The target is a bacterial MIP18 family-like domain-containing protein: MTLEELILESLKKVKDPEIPLDIVNLGLVYGVQVKDGIAYVDMTLTVQGCPAKSYFAHYIREFVLSQIPQLKDVVVNFVFEPPWDKDKISEEGKTILRSMGWNI

The starting binder is an antibody Fv: VH: EVQLVQSGAEVKKPGSSVKVSCKASGYTFSRSIISWVRQAPGQGLEWMGEIQTFYGTAYYAQKFQGRVTITADESTSTAYMELSSLRSEDTAVYYCARAFEDSPFALGYWGQGTLVTVSS VL: NFMLTQPHSVSESPGKTVTISCTRSSGNIGRYYRQWYQQRPGSAPTTVIYRNDERPSGVPDRFSGSIDSSSNSASLTISGLKTEDEADYYCQSLDVRLIELVFGGGTKLTVL

A model of the two together, with the target as the first chain:
């Protein structure tokens, strides 16, 4: 697996605190790339101005570094273009949420 | 100026519960992470758990899971820690601490501490 | 289930420099953020370093933090020691697996 693929697999273990789904299936991760041993994660939030922004950035850095020792660092960039909407939820994510009673 | 003011010392019997309060001032309570850390006499610091007031979500150290409850009341800007089934080894000073806004896993501001003594 | 190991005590003379180490017992190396707390006798802790090397407002620049990935350790360095620096010092990091804050055992600094 590539480093980018390993990072995405790691990010599937990170859950949103409000929606009971991982951030990859929730469609929050817009891009992952590795340059010079540093991972760059472009992601969004369901609400701009979310007070949990710093929490996500620091948790994701610490967690991904713990999963992938080859990385020197992880940088999380929050982007809001395009804005997130529920259509970005994966088909797997929709199935999981429907099993919990969500009307999606 | 950020201040965390805790409730006064308590003496408890084994098997009872204690609830310690932590009133925040000088800052926006709804955008904070409040941790509880205890220190037994002559011992080091031990993290018990936290509450993320923006979601009302609490996280607990595995050691205390099932015995500790951390809550917050936004209308009074007060966090609470309740420890049940008290034993003598729960005798400690209990601190609340607020994380830095830009560093959620670093404790930036500390309460004065609350001594809880568990004796028969 | 990792531990942060600190020396039990260190001592040094006023005006000198002391370094307190904080080493992970196992697992990932010292790329993770380290925090340092000072606790004077009978007082609540205060934060002297966060995010490895950042000082909160009001902390003198004679306090510095560093990370050494090759030795899997972090260090707190206090230069120009003053008698008021006599305290217990705790390092801290996050256990990402358990989502718990982990403290080192503490180091008693004596300024002779």

Residues are numbered sequentially along each chain. H: and L: mark the binder's heavy and light chains, and residues without a prefix belong to the target.

The site is largely helical. It offers nonpolar surface at Pro51, Ala52 and Leu65, rings at Tyr55, His58, Tyr59 and Phe63, and charges at Arg61 and Glu62. Neighboring loops contribute Pro17, Glu18 and the stretch from Ile68 to Lys72. All structures and binding effects described here are computed, and none has been measured.

In the starting design, L:Tyr32 lies against Glu62, Leu65 and Ser66. What does L:Y32S do?

Prediction: The modelled interaction is about as strong as before, so the starting design stays. Serine hydrogen-bonds to Glu62, which may offset the loss of the ring's packing and of the contact between L:Tyr33 and His58.

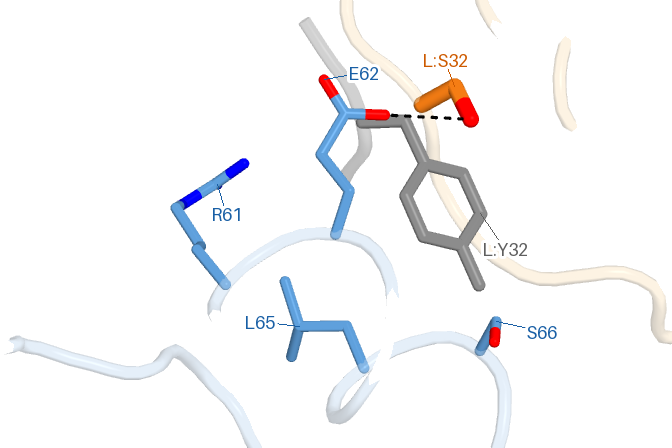
L:Y32S is shown with the old side chain in gray, the new one in orange, and target residues Arg61, Glu62, Leu65 and Ser66 in blue. Only one of the repeated predictions is pictured each time, with dashes for its possible hydrogen bonds; some don't hold up in repeat predictions, and the text doesn't count them.

H:Ile33 and H:Glu50 only graze the target's Tyr55, while L:Val96 rests on Glu62 and Phe63. How does H:I33W/H:E50V/L:V96A fare?

Prediction: This mutant is predicted to bind far more weakly and is dropped. It cannot be placed reliably on the target. Alanine may be too short to keep the valine's contacts, but any of the three substitutions could be responsible.

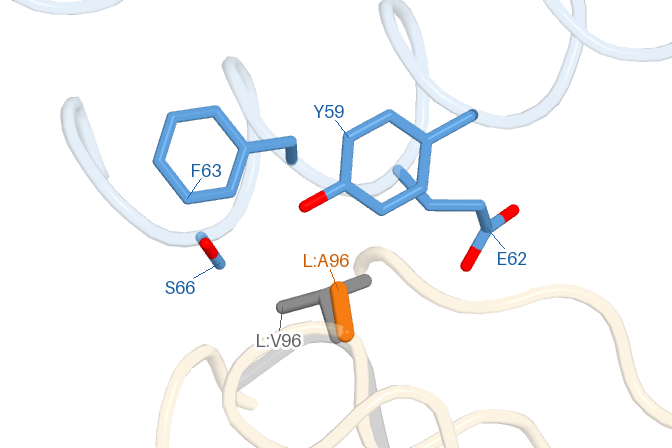
L:V96A is overlaid on the earlier pose beside Tyr59, Glu62, Phe63 and Ser66.

H:Phe54, in CDR-H2, covers Pro51 and Ala52. What follows from H:F54L?

Prediction: The substitution is predicted to weaken binding and is not kept. No dependable bound structure emerges, though leucine plausibly fits the proline less well than a flat aromatic ring does.

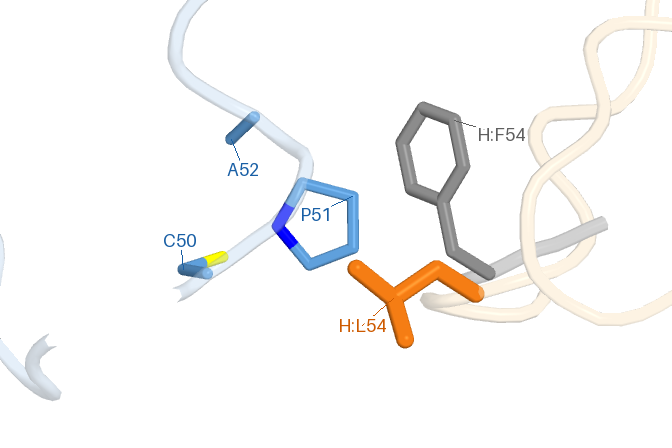
H:F54L appears with Cys50, Pro51 and Ala52.

H:Gln52 contacts the target's Tyr55, and L:Val96 contacts Glu62 and Phe63. L:Tyr33 lies along His58 and Arg61, with a backbone hydrogen bond to Glu62. What is the effect of H:Q52F/L:Y33R/L:V96I?

Prediction: The calculation strongly disfavors this mutant, which is set aside with its binding mode unresolved. An arginine beside Arg61 could be repelled, but its effect cannot be separated from the other two.

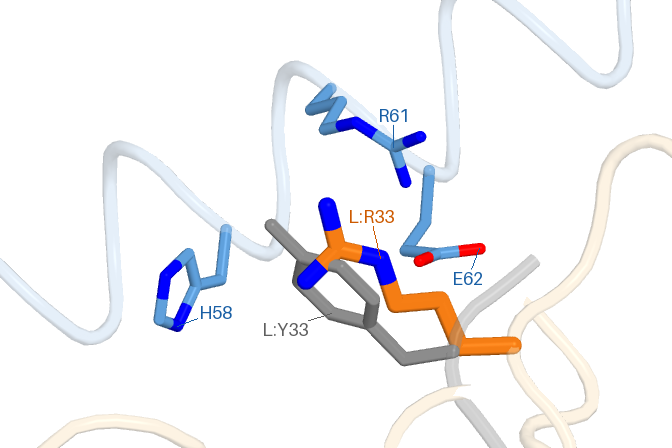
L:Y33R appears with His58, Arg61 and Glu62.

H:Ser103 brushes Ser54 and His58, L:Asn28 has no lasting target contact, and L:Tyr33 meets His58, Arg61 and Glu62. What about H:S103I/L:N28S/L:Y33T?

Prediction: The modelled interaction gets weaker, and the starting design remains the best design so far. The new contacts are uncertain. Loss of the tyrosine's broad ring is one possible cause among the three changes.

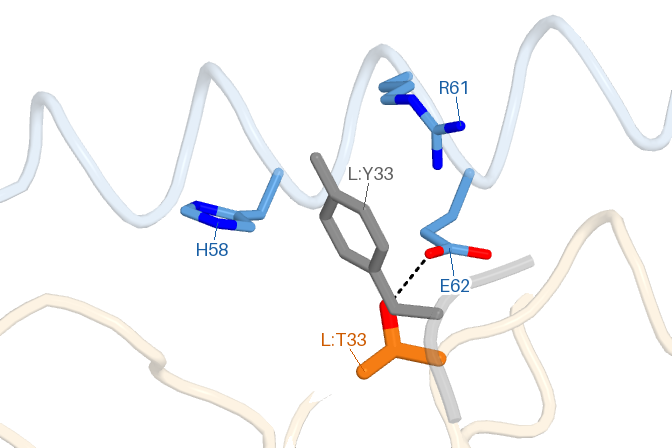
L:Y33T is drawn beside His58, Arg61 and Glu62.

H:Gln52, in CDR-H2, sits against the target's Tyr55. What does H:Q52L do?

Prediction: The mutant is predicted to bind more tightly and becomes the best design so far. Leucine keeps the Tyr55 contact, and its nonpolar side chain probably suits the ring better than an amide does. H:Thr57 also gains a hydrogen bond to the Pro17 backbone, while H:Pro104 loses contact with Ser54 and L:Leu94 with Glu62.

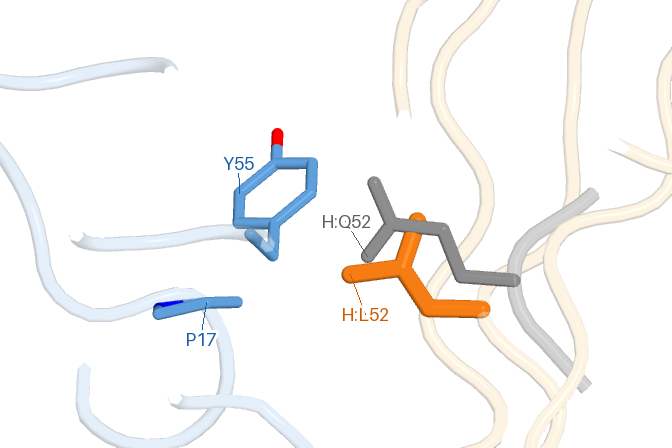
H:Q52L appears with the target's Pro17 and Tyr55.

In this design, H:Tyr55 touches Pro17, Glu18, Cys50 and Ala52. How does H:Y55H compare?

Prediction: It is predicted to weaken binding greatly, so tyrosine stays. The complex is too uncertain to interpret, but histidine's smaller, more polar ring may be unable to bridge the target's loop and helix.

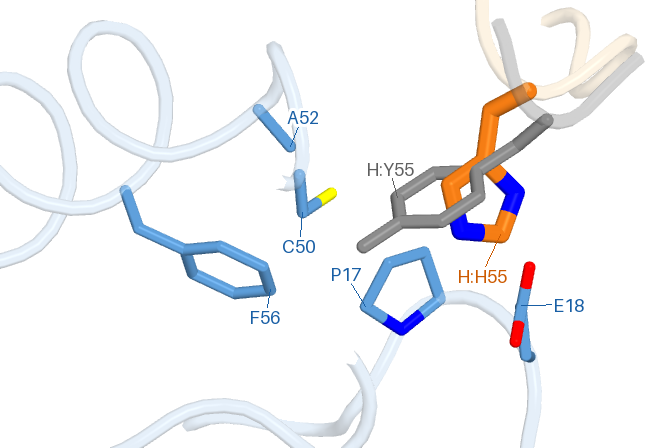
H:Y55H is shown among Pro17, Glu18, Cys50, Ala52 and Phe56.

L:Arg51, in CDR-L2, just reaches His58. What happens with L:R51T?

Prediction: The calculation favors this substitution, which joins H:Q52L in the best design so far. Threonine makes no persistent target contact, but H:Pro104 regains its packing against Ser54. Removing a long, charged side chain may let CDR-H3 settle, so any benefit appears indirect.

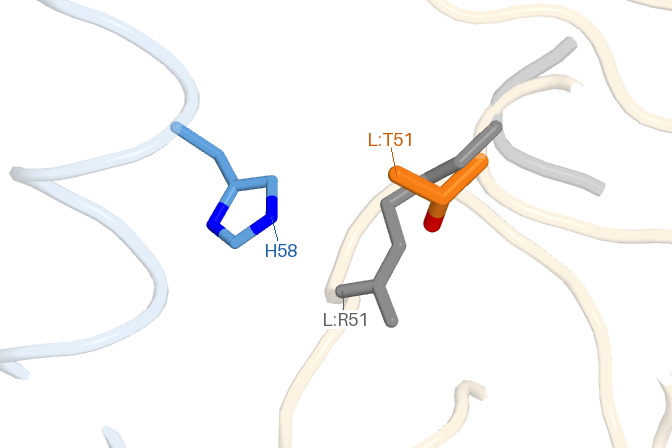
L:R51T is drawn with His58.

H:Phe54 still rests on Pro51 and Ala52. How does H:F54V fare?

Prediction: The modelled interaction gets much weaker, and the mutant is dropped. Valine reaches Pro51 but not Ala52, and L:Arg31 loses hydrogen bonds to the backbones of Leu65 and Leu71. Shortening this side chain may therefore shift how the whole binder sits.

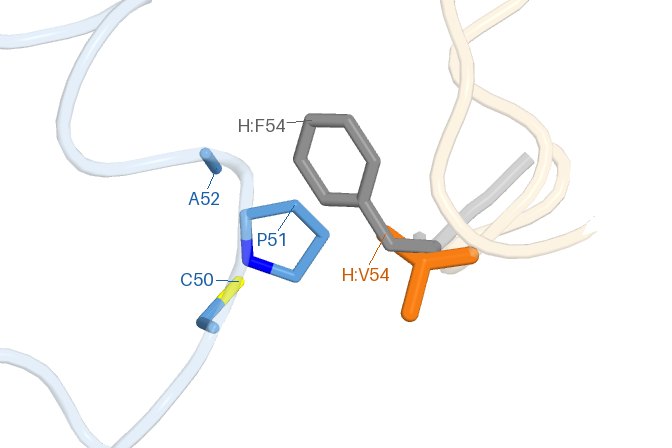
H:F54V appears with Cys50, Pro51 and Ala52.

What if H:F54K puts a charge in place of the same ring on Pro51 and Ala52?

Prediction: This mutant is predicted to bind far more weakly and is discarded. It has no trustworthy placement. A flexible, charged lysine is presumably a poor partner for this nonpolar patch.

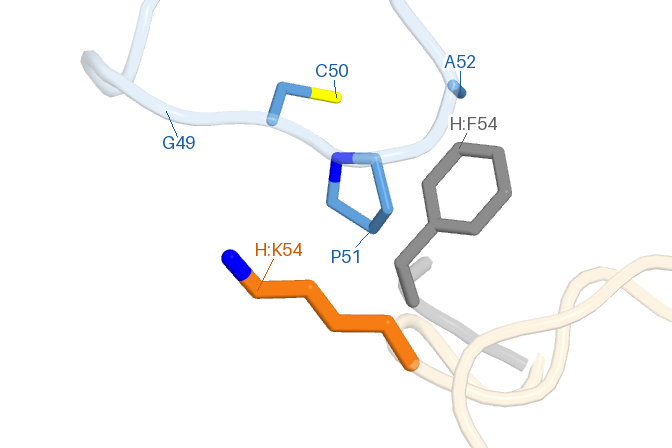
H:F54K appears with Gly49, Cys50, Pro51 and Ala52.

H:Tyr59, in CDR-H2, makes only glancing contact with the target's Pro17 and Tyr55. What does H:Y59M do?

Prediction: Computed binding is essentially unchanged, and the substitution is not kept. Methionine packs against the target's Tyr55, and H:Tyr55 picks up Cys50, so added contacts need not bring a predicted gain.

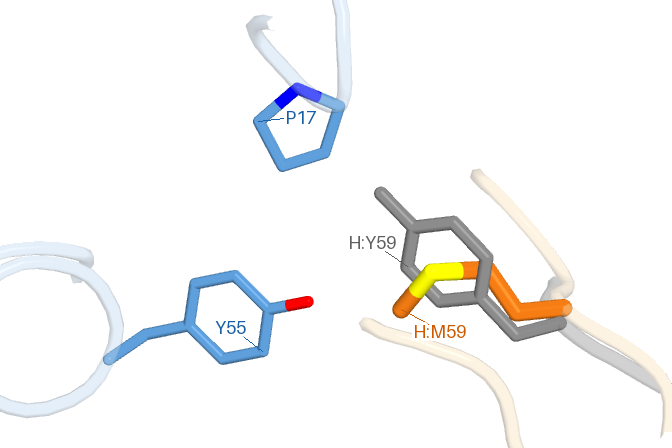
H:Y59M is drawn beside the target's Pro17 and Tyr55.

L:Glu54, in CDR-L2, has no stable contact with the target. What comes of reversing its charge with L:E54K?

Prediction: The calculation has no clear preference, so glutamate stays. Lysine does not engage the target either, which probably explains the indifference.

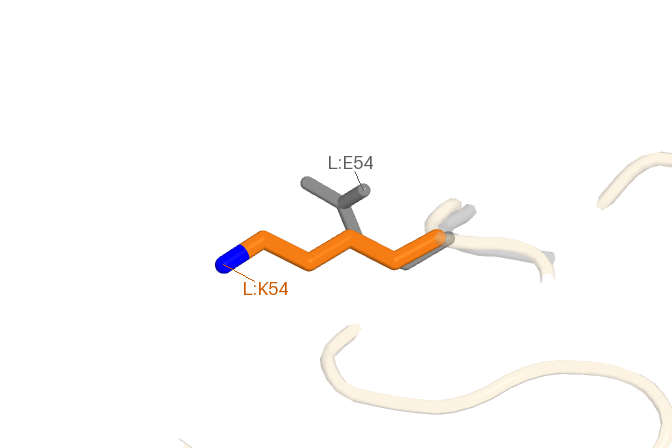
L:E54K is shown with no target residue near enough to draw.

L:Val96, in CDR-L3, lies against Glu62 and Phe63, and its backbone hydrogen-bonds to the target's Tyr59. What is the effect of L:V96N?

Prediction: The mutant is heavily disfavored by the calculation and is left behind. Its contacts cannot be assigned with confidence, but a polar amide may be costly to bury beside Phe63.

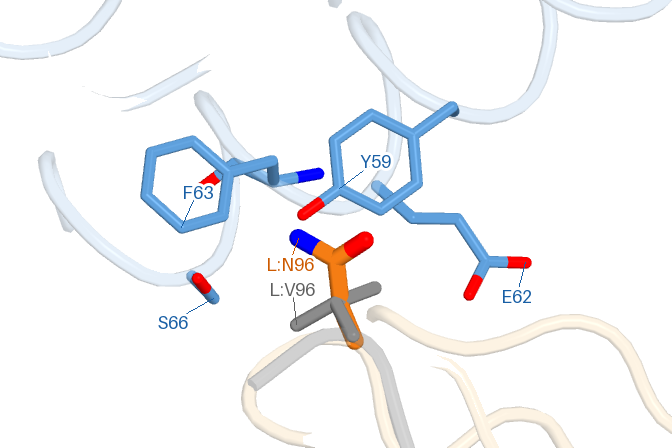
L:V96N is overlaid on the earlier pose near Tyr59, Glu62, Phe63 and Ser66.

H:Tyr55 now spans Pro17, Glu18 and Ala52. How does H:Y55N compare?

Prediction: The modelled interaction becomes far weaker, with no reliable bound arrangement, and tyrosine is retained. Together with the histidine mutant, this suggests that a smaller polar group cannot replace the large ring's packing.

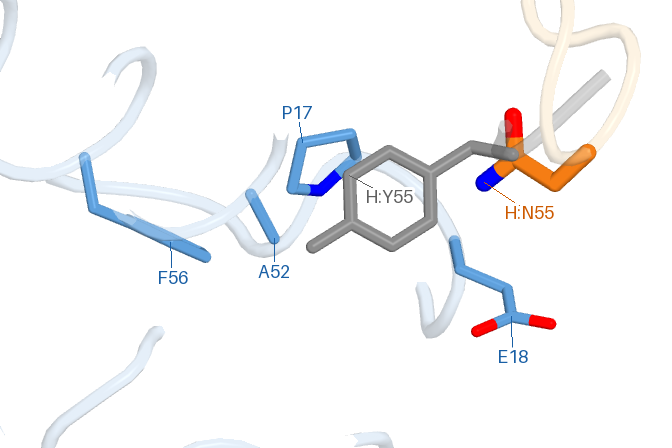
H:Y55N is overlaid on the earlier pose near Pro17, Glu18, Ala52 and Phe56.

With H:Q52L/L:R51T in place, L:Tyr32 packs against Glu62 alone. What does L:Y32S do in this setting?

Prediction: Here it is predicted to weaken binding, and the mutant is not adopted. Serine again hydrogen-bonds to Glu62. The contacts do not explain why a substitution that is neutral in the starting design now carries a cost.

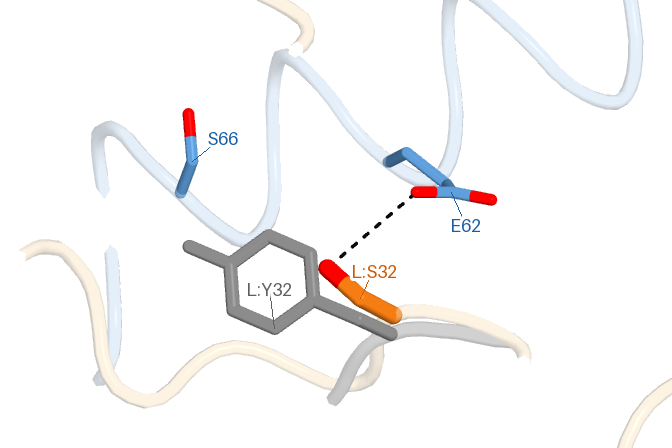
L:Y32S appears with Glu62 and Ser66.

H:Arg31, in CDR-H1, leans on Pro51. In CDR-L1, L:Tyr32 touches Glu62 and L:Arg34 has no regular target partner. How does H:R31D/L:Y32S/L:R34V fare?

Prediction: The combination is predicted to strengthen binding, and all three substitutions are kept. H:Asp31 still contacts Pro51, L:Ser32 only skims Glu62, and L:Val34 makes no consistent target contact, so these contacts do not account for the gain. Since L:Y32S alone is disfavored in this setting, replacing one or both arginines probably helps, perhaps through charge balance or loop shape.

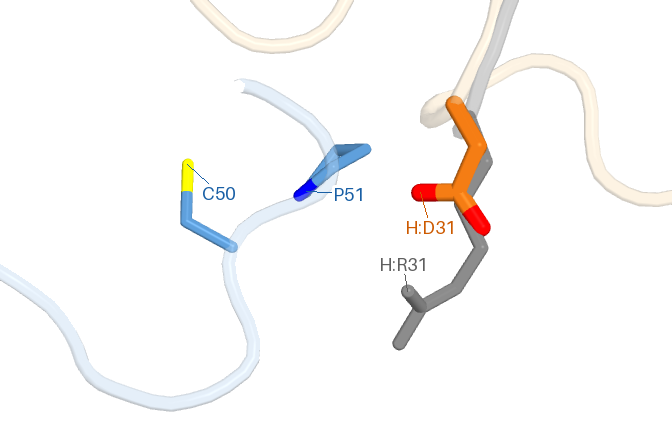
H:R31D is drawn with Cys50 and Pro51.

The best design overall carries H:R31D/H:Q52L/L:Y32S/L:R34V/L:R51T, has a confidently modelled interface, and is predicted to bind far more tightly than the starting design: VH: EVQLVQSGAEVKKPGSSVKVSCKASGYTFSDSIISWVRQAPGQGLEWMGEILTFYGTAYYAQKFQGRVTITADESTSTAYMELSSLRSEDTAVYYCARAFEDSPFALGYWGQGTLVTVSS VL: NFMLTQPHSVSESPGKTVTISCTRSSGNIGRSYVQWYQQRPGSAPTTVIYTNDERPSGVPDRFSGSIDSSSNSASLTISGLKTEDEADYYCQSLDVRLIELVFGGGTKLTVL

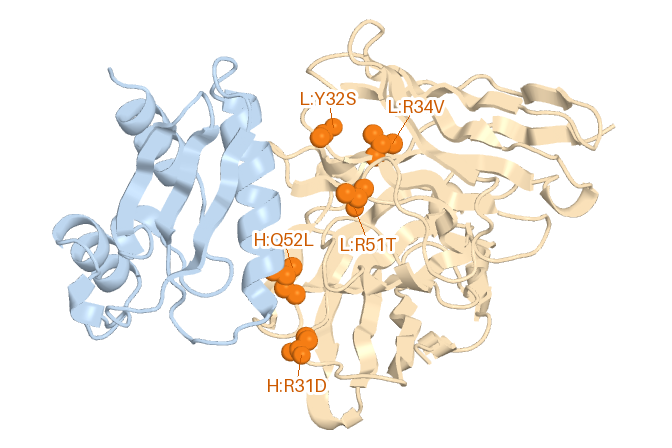
The whole final complex shows the target in pale blue, the binder in pale orange, and side chains that differ from the start as orange spheres.

Against this target, the predictions favor aromatic and nonpolar side chains in CDR-H2. H:Phe54 covers Cys50 and Pro51, H:Tyr55 spans Pro17, Glu18 and Ala52, and H:Leu52 lies against the target's Pro17 and Tyr55, with H:Thr57 hydrogen-bonding to the Pro17 backbone.

Along the helical surface, the favored design packs H:Pro104 and H:Phe105 against Tyr55 and His58, L:Tyr33 against His58 and Arg61, and L:Val96 and L:Ile99 against Tyr59, with the valine also reaching Glu62 and Phe63. The backbones of H:Glu101 and H:Asp102 bond to Ser54 and His58, and L:Arg31 bonds to the backbones of Leu65, Ile68 and Leu71. Of these binder positions, only L:Val96 is varied on its own, so the case for the others rests mainly on modelled contacts.

The predictions argue against smaller or charged replacements for H:Phe54, smaller polar ones for H:Tyr55, and a polar amide in place of L:Val96. At the margins, they prefer threonine to L:Arg51, and they favor H:Asp31, L:Ser32 and L:Val34 as a set, though not the serine alone.